Reading an antibody interface, one mutant at a time

The target is a helix-hairpin-helix DNA-binding motif class 1 domain-containing protein from a Gemmatimonadota bacterium: MQSSTTPRPNALRETARRAAQLARPLLPGERVDLDHADVSEITRLPRIGPALAQRIVAWRSEHGPFGTLARLDSVPGVGAKLLDAIRPFVVQP

The starting binder is an antibody Fv, numbered sequentially along each chain: VH: QVQLVESGGGVVQPGRSLRLSCAASGFTFSDSQMHWVRQAPGKGLEWVALIRSVSGLKYYSDSVKGRFTISRDNSKNTLYLQLKSLRPDDTAVYYCVGAFDDDLGDVLEHWGQGTLVTVSS VL: DIQMTQSPSSLSASIGDRVTITCRASRHIENMLNWYQHKPGRAPKLLIYEASNLKAGVPSRFSGSGSGTDFTFTISSLQPEDFATYYCQQEYSSRYAFGGGTKVDIK

Predicted structure:
């Protein structure tokens, strides 16, 4: 008698599809919601790597939602020039 | 050439107030996160406060929270620190510090020469 | 708040000695730790940023290493002009903190 331990195909395909979608550059009109996006989604923004994206999520978890793009500069490594670069790609409240 | 010049220090009695100013030049002041750092006689460096460049959010050390206010006027390229309810242990040299550089992030790169505040009876 | 524990608080060394100073953070701070030199009567000077990057114009005898919580600053061959107090400083949180400092006296 043999038991199966393989994961369900649907869950694996959805995970792979999500990863492939998040690995690509942002298209015109795509926007990231900094108050809800996860690390993978935030990392798609220009000039934001995985470490900075993790800091953004950690800051939001500790201090609550940003509410405005300007407040993102409270995260270490975020300054005026980075905010200008990402502004076209983020959801404004 | 980056310059940060503090002024407004002096000798005051406990419980009194002072306003420190820092005139900035040689860089885009409005893009810079600005800080105050102090050093009491015989002691180490103590971070006091910061103000963010875009959001304008302010953060304070526990030792000064509720008594000191950091502010800035970008049209005058000037940073301020309002010191209220001064205590003898606020006696220190106060440094104006600019954290400006896209490649260095929030690093405290540019320092003024400091202004002395002495709080004594 | 993030506490920075710097050691030793002071040391005496001879010209040419290798000097090592350590700094420990109470929380993981990535590589977001800087090192400063402070001489009496002068403003503090940034030497090393982001744990290991030597600031332009700083002599190569200065170096830094580490990440996470444990960091090391080294002067490979102490020179007379290195008499100063050295500070580590974290920029990971919105409430910055310096280590207590290490006074380096030349014998």
């Amino acid at each position: 008698m043999q038991s199966s331990t393989t994961p369900r195909p649907n869950a694996l395909r959805e995970t792979a599809r999500r990863a492939a979608q998040l690995a690509r550059p942002l298209l015109p009109g795509e926007r990231v919601d900094l108050d809800h996006a996860d690390v993978s989604e935030i990392t798609r923004l220009p000039r934001i790597g995985p470490a900075l994206a993790q800091r953004i999520v950690a800051w939001r978890s500790e201090h609550g939602p940003f509410g405005t793009l300007a407040r993102l500069d409270s995260v270490p490594g975020v300054g005026a020039k980075l905010l200008d670069a990402i502004r076209p790609f983020v959801v404004q409240p | 050439q980056v310059q940060l010049v503090e002024s407004g220090g002096g000798v005051v009695q406990p419980g009194r107030s002072l306003r420190l100013s820092c005139a900035a030049s040689g860089f885009t002041f409005s893009d810079s996160q600005m800080h105050w750092v102090r050093q009491a006689p015989g002691k180490g460096l103590e971070w006091v406060a910061l103000i963010r460049s875009v959001s304008g959010l302010k953060y304070y050390s526990d030792s000064v929270k509720g008594r000191f206010t950091i502010s800035r006027d970008n049209s005058k390229n000037t940073l301020y620190l309002q010191l209220k309810s001064l205590r003898p242990d606020d006696t220190a040299v106060y440094y104006c510090v600019g954290a400006f550089d896209d490649d260095l992030g929030d690093v405290l790169e540019h320092w003024g020469q400091g202004t002395l505040v002495t709080v004594s009876s | 708040d993030i506490q920075m524990t710097q050691s030793p608080s002071s040391l005496s060394a001879s010209i040419g000695d290798r000097v090592t100073i350590t700094c420990r953070a109470s929380r993981h701070i990535e590589n977001m730790l800087n090192w400063y030199q402070h001489k009496p009567g002068r403003a503090p000077k940034l030497l090393i940023y982001e744990a290991s990057n030597l600031k332009a114009g700083v002599p190569s005898r200065f170096s830094g290493s580490g990440s996470g919580t444990d960091f090391t600053f080294t002067i490979s061959s102490l020179q007379p002009e290195d008499f100063a107090t050295y500070y580590c400083q974290q920029e990971y949180s919105s409430r910055y903190a310096f280590g207590g400092g290490t006074k380096v006296d030349i014998k």

The site spans the target's helical Arg55, Ala70, Arg71, Asp73, Ser74, Ala80, Lys81 and Leu83, and its loop from Pro76 to Val78. Nothing here is measured in a lab: every structure and outcome is computed. Each mutant is built on the best design so far and compared with it.

1. Will heavy-chain V54Y/D106N let the binder engage the target more strongly? Prediction: no, less strongly. In CDR-H2, Val54 nestles against target Ala70, Asp73, Ala80 and Leu83, while Asp106 in CDR-H3 hydrogen-bonds to the target's Gly77 backbone. The mutant cannot be placed reliably. Tyrosine may be too bulky, but either substitution could be responsible.

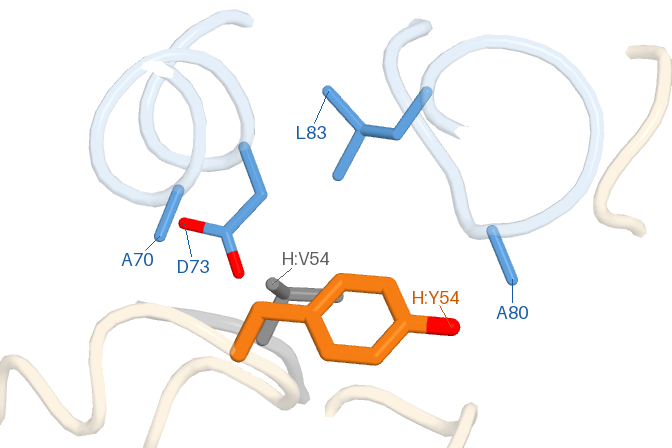
Heavy-chain V54Y, with the old side chain gray, the new one orange, and target Ala70, Asp73, Ala80 and Leu83 blue. Each close-up shows one of several predicted models, with close polar atoms joined by dashes; the text counts only contacts that most of the models share.

2. Can I order heavy-chain R52K without worrying about losing binding? Prediction: yes, binding should improve. In CDR-H2, Arg52 hydrogen-bonds to the backbone of target Asp73 and Ser74. Lysine touches both but bonds only to Asp73, and heavy-chain Tyr59 loses its bond to Ser74. Fewer bonds do not explain a gain, though the smaller charged tip may fit better. R52K is carried forward.

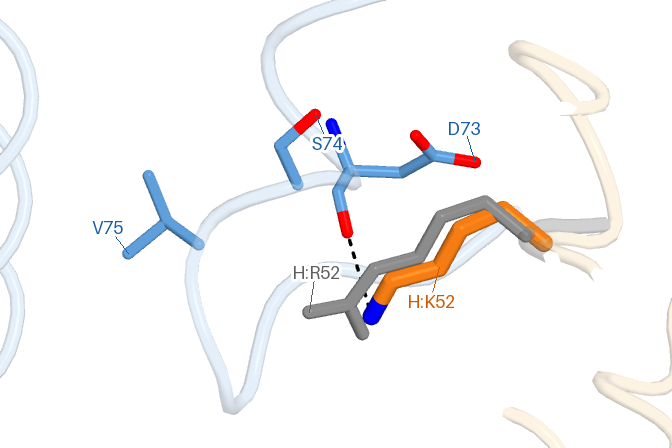
Heavy-chain R52K beside target Asp73, Ser74 and Val75.

3. Does light-chain S94N improve, impair or maintain binding? Prediction: it likely improves it greatly. Serine and asparagine at this CDR-L3 position both hydrogen-bond to the target's Ser74 backbone. The longer amide may reach it at a better angle, though the contacts show no difference. S94N is kept.

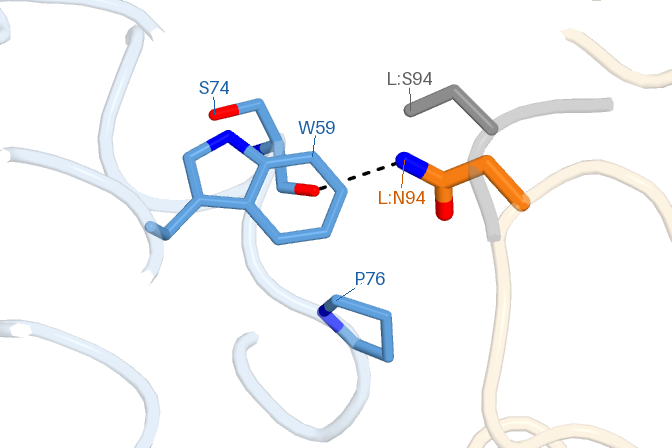
Light-chain S94N beside target Trp59, Ser74 and Pro76.

4. Is heavy-chain Y59Q worse at binding than the best design so far? Prediction: yes, worse. Tyr59 in CDR-H2 now only grazes target Ser74, and glutamine finds no stable partner. Heavy-chain Leu57 settles against Ser74, but light-chain Met32 leaves target Pro76. The ring may help position the surrounding loops.

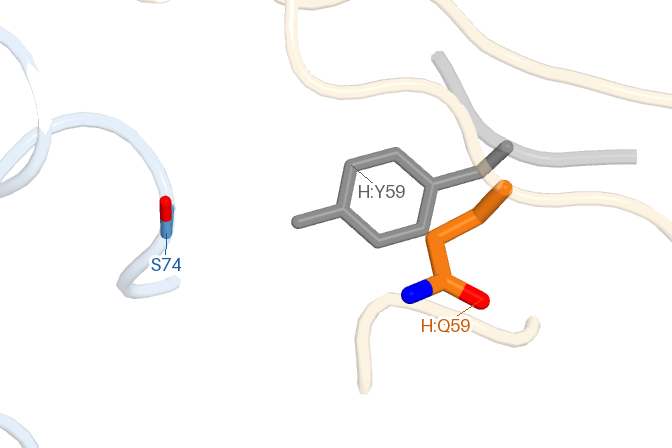
Heavy-chain Y59Q beside target Ser74.

5. Will light-chain S93F strengthen the binder's hold? Prediction: no, it weakens it greatly. Ser93 in CDR-L3 just brushes target Pro76, whereas phenylalanine rests against target Ala58, Trp59 and His63. Added contact is no guarantee: the ring may disturb the loop that carries light-chain Asn94.

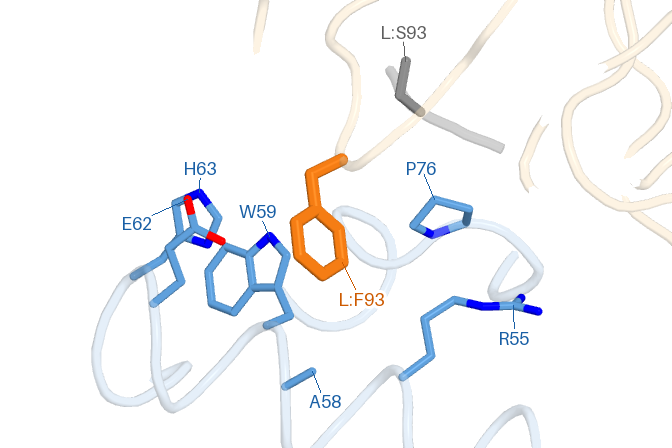
Light-chain S93F with target Ala58, Trp59, His63 and Pro76.

6. Can I order heavy-chain D103E without losing binding? Prediction: yes, binding should hold steady. Neither acid at this CDR-H3 position makes lasting contact with the target, and the charge is unchanged, so the extra length seems to matter little. Asp103 stays.

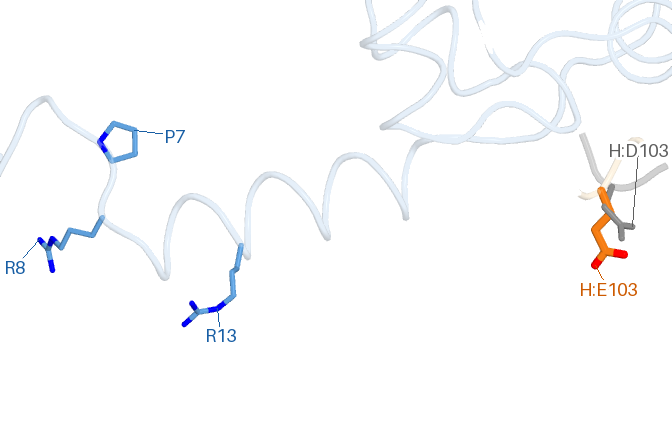
Heavy-chain D103E with target Pro7, Arg8 and Arg13.

7. Does light-chain Y49T improve, impair or maintain binding? Prediction: it likely maintains it. The binder shifts on the target, but neither tyrosine nor threonine at this framework position touches it consistently. The substitution is not kept.

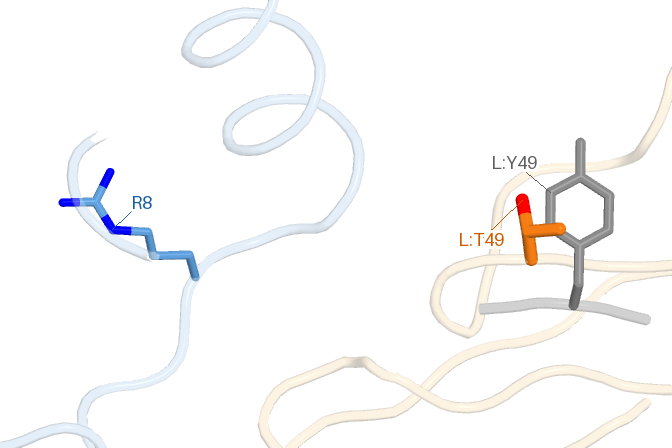
Light-chain Y49T with target Arg8.

8. Does heavy-chain L57K with light-chain N31I bind worse than the best design so far? Prediction: yes, worse. Leu57 in CDR-H2 skims target Arg71 and Ser74, and lysine puts a positive charge near that arginine. Position 31 in CDR-L1 has no steady target contact either way. Repulsion is plausible, but the two effects cannot be separated.

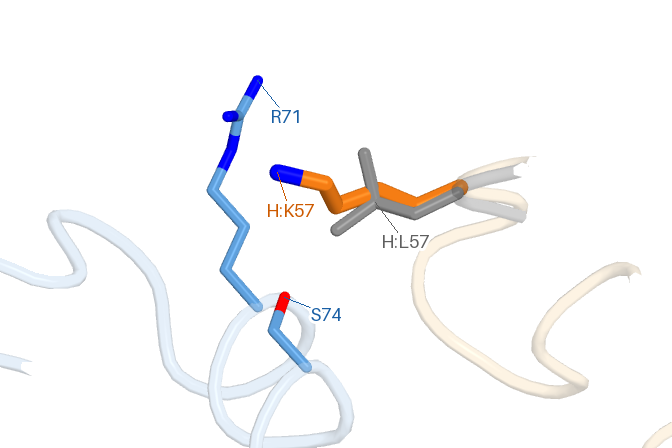
Heavy-chain L57K beside target Arg71 and Ser74.

9. Will heavy-chain K52R/L104P engage the target more strongly? Prediction: no, less strongly. Arginine keeps lysine's hydrogen bond to the target's Asp73 backbone and adds one to that of Val78. Neither leucine nor proline at 104 in CDR-H3 holds a target contact. The result agrees with the earlier preference for lysine, although proline could also distort its loop.

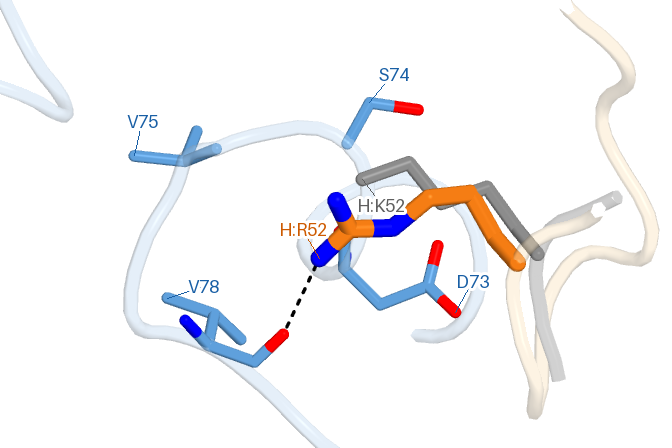
Heavy-chain K52R beside target Asp73, Ser74, Val75 and Val78.

10. Is heavy-chain K52T safe to order? Prediction: no, binding likely drops sharply. Lys52 bonds to the target's Asp73 backbone, while the threonine mutant has no dependable binding position. A short, neutral side chain probably cannot replace lysine's reach and charge.

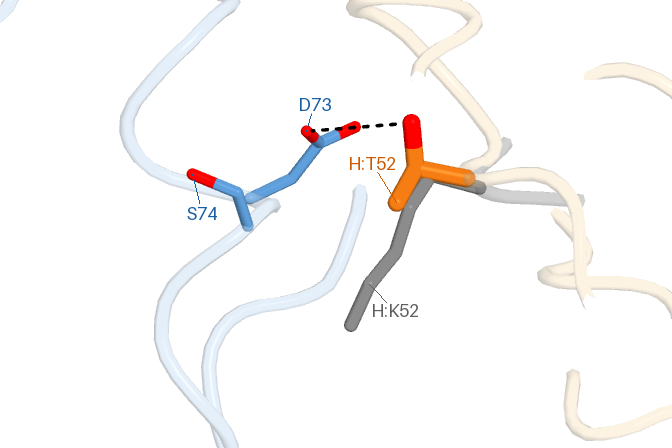
Heavy-chain K52T beside target Asp73 and Ser74.

11. Does heavy-chain S55R improve, impair or maintain binding? Prediction: it likely impairs it. Ser55 in CDR-H2 hydrogen-bonds to target Asp73 through both backbone and side chain. Arginine forms a salt bridge with Asp73 and bonds to target Ala70 and Ser74, but lies near the target's positive Arg71. The binder shifts, heavy-chain Val54 loses its backbone bond to Asp73, and light-chain Met32 leaves target Pro76. Crowding and repulsion may outweigh the new bonds.

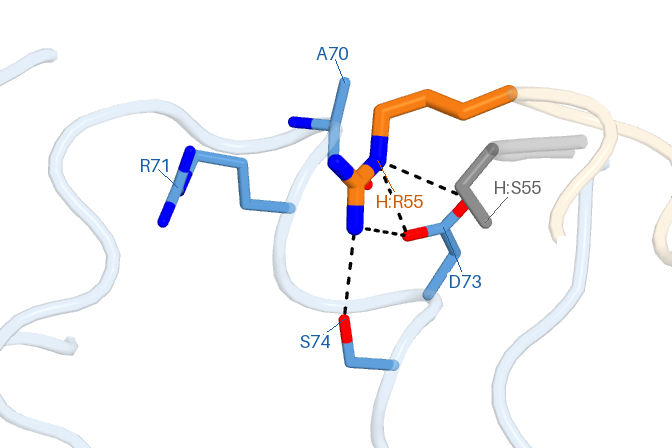
Heavy-chain S55R among target Ala70, Arg71, Asp73 and Ser74.

12. Is heavy-chain S55T a weaker binder than the best design so far? Prediction: yes, far weaker. Threonine retains both of serine's hydrogen bonds to target Asp73, and it and heavy-chain Val54 now press against that residue. No lost bond explains the drop. Perhaps even one extra methyl group strains this turn.

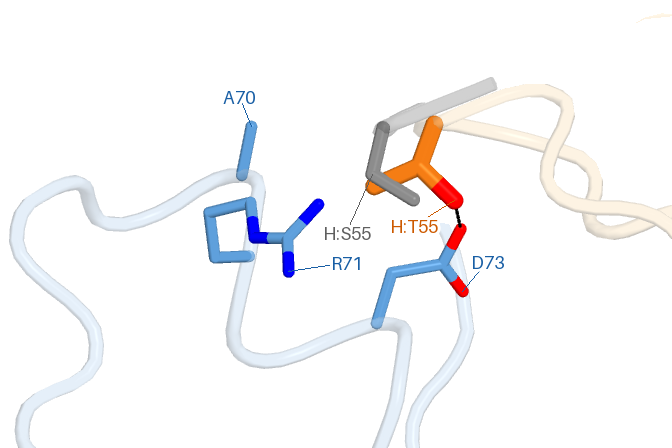
Heavy-chain S55T beside target Ala70, Arg71 and Asp73.

13. Will heavy-chain L57Q/D106Q tighten binding? Prediction: no, it stays about the same. Gln57 turns leucine's glancing contact into a hydrogen bond with target Ser74. Gln106 touches target Gly77 but gives up aspartate's bond to its backbone. The changes may cancel, or both may be minor. Neither is kept.

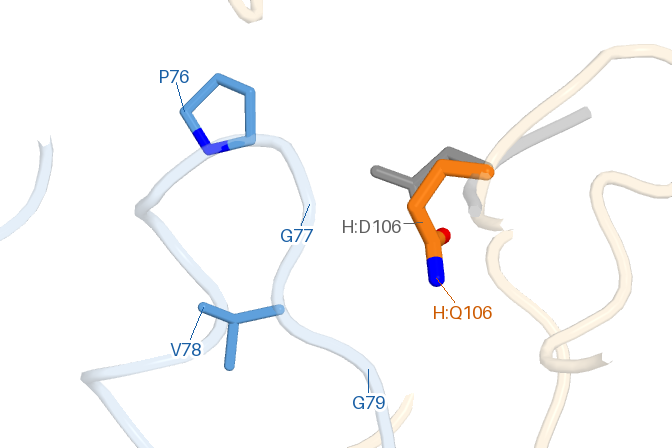
Heavy-chain D106Q beside target Pro76, Gly77, Val78 and Gly79.

14. Can I order light-chain N94L without losing binding? Prediction: no, binding likely drops steeply. Leucine is close to asparagine in size and still touches target Ser74, but its side chain cannot hydrogen-bond to that backbone. This suggests that the position needs a polar group.

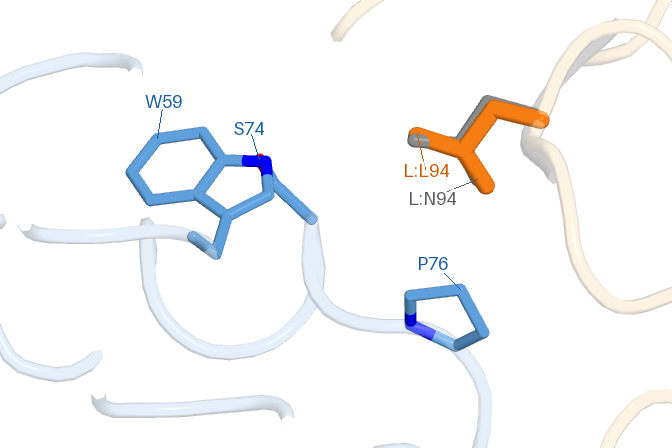
Light-chain N94L beside target Trp59, Ser74 and Pro76.

15. Does heavy-chain D103S with light-chain E91S improve, impair or maintain binding? Prediction: it likely improves it. Heavy-chain position 103 still has no stable target contact, and light-chain position 91 in CDR-L3 only grazes target Pro76, before and after. The contacts leave the gain unexplained. Removing unpaired acids may help, but neither substitution can take the credit alone. Both are carried forward.

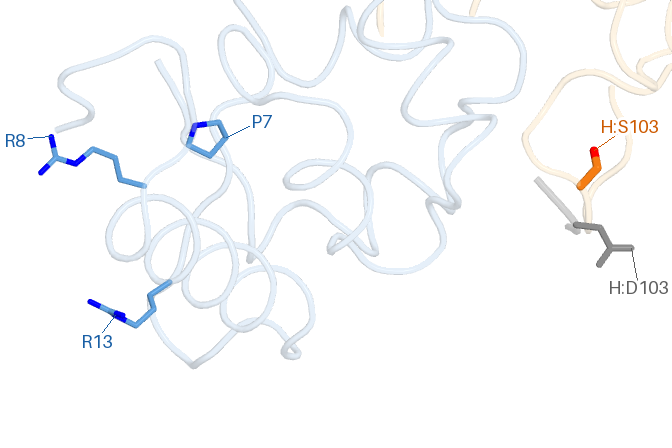
Heavy-chain D103S with target Pro7, Arg8 and Arg13.

16. Is heavy-chain K52F worse at binding than the best design so far? Prediction: yes, much worse. Like lysine, phenylalanine lies against target Asp73 and Ser74, but it loses the charge and the bond to the Asp73 backbone. Filling the space is apparently not enough.

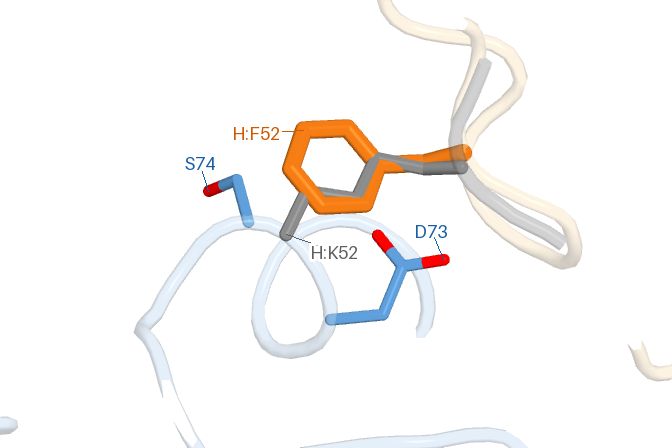
Heavy-chain K52F beside target Asp73 and Ser74.

17. Will heavy-chain S55L engage the target more strongly? Prediction: no, far less strongly. Leucine leans on target Ala70 and Arg71 but loses both of serine's hydrogen bonds to target Asp73, and heavy-chain Lys52 loses touch with target Ser74. With arginine and threonine also faring worse, this position seems to need serine's small size.

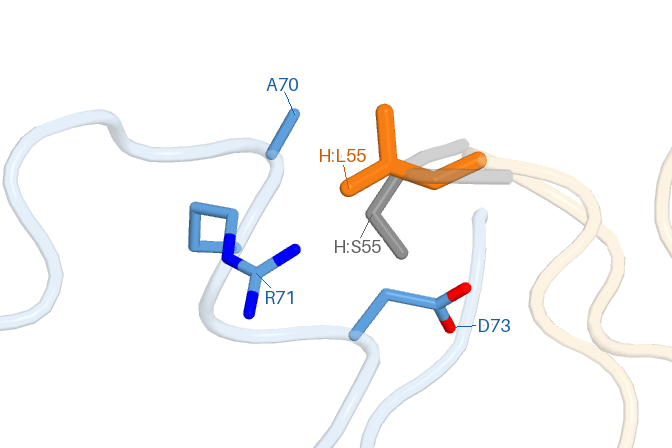
Heavy-chain S55L beside target Ala70, Arg71 and Asp73.

The best design overall carries heavy-chain R52K/D103S and light-chain E91S/S94N. It has a confidently modelled interface and is predicted to bind far better than the start.

Its sequence is: VH: QVQLVESGGGVVQPGRSLRLSCAASGFTFSDSQMHWVRQAPGKGLEWVALIKSVSGLKYYSDSVKGRFTISRDNSKNTLYLQLKSLRPDDTAVYYCVGAFDDSLGDVLEHWGQGTLVTVSS VL: DIQMTQSPSSLSASIGDRVTITCRASRHIENMLNWYQHKPGRAPKLLIYEASNLKAGVPSRFSGSGSGTDFTFTISSLQPEDFATYYCQQSYSNRYAFGGGTKVDIK

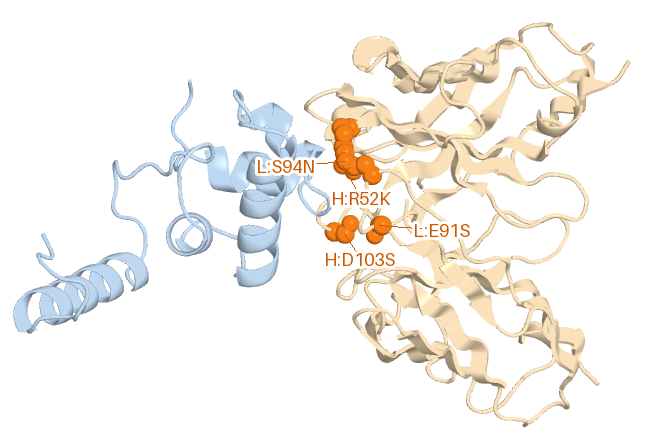
The final complex, with the target pale blue, the binder pale orange and the side chains that differ from the start as orange spheres.

The predictions favor a binder that grips target Asp73 and Ser74 with closely fitted polar groups. That means lysine at heavy-chain 52 and asparagine at light-chain 94 to hydrogen-bond to their backbone, and a small serine at heavy-chain 55 to bond with Asp73. They also favor keeping heavy-chain Tyr59, despite its slight contact.

Around this core, heavy-chain Val54 covers target Ala70, Ala80 and Leu83, heavy-chain Asp31 touches Ala80, and heavy-chain Asp106 bonds to the Gly77 backbone. Light-chain Glu30 pairs with target Arg55, and light-chain Met32 rests on Arg55 and Pro76. None of these is varied alone, so their needs are less certain. Serines at heavy-chain 103 and light-chain 91 are favored as a pair.

The predictions argue against hydrophobic replacements for the core's polar residues, a short side chain at heavy-chain 52, anything larger than serine at heavy-chain 55, a bulky ring at light-chain 93 and, more tentatively, positive charge near target Arg71. At this site, fit appears to count for more than the number of contacts.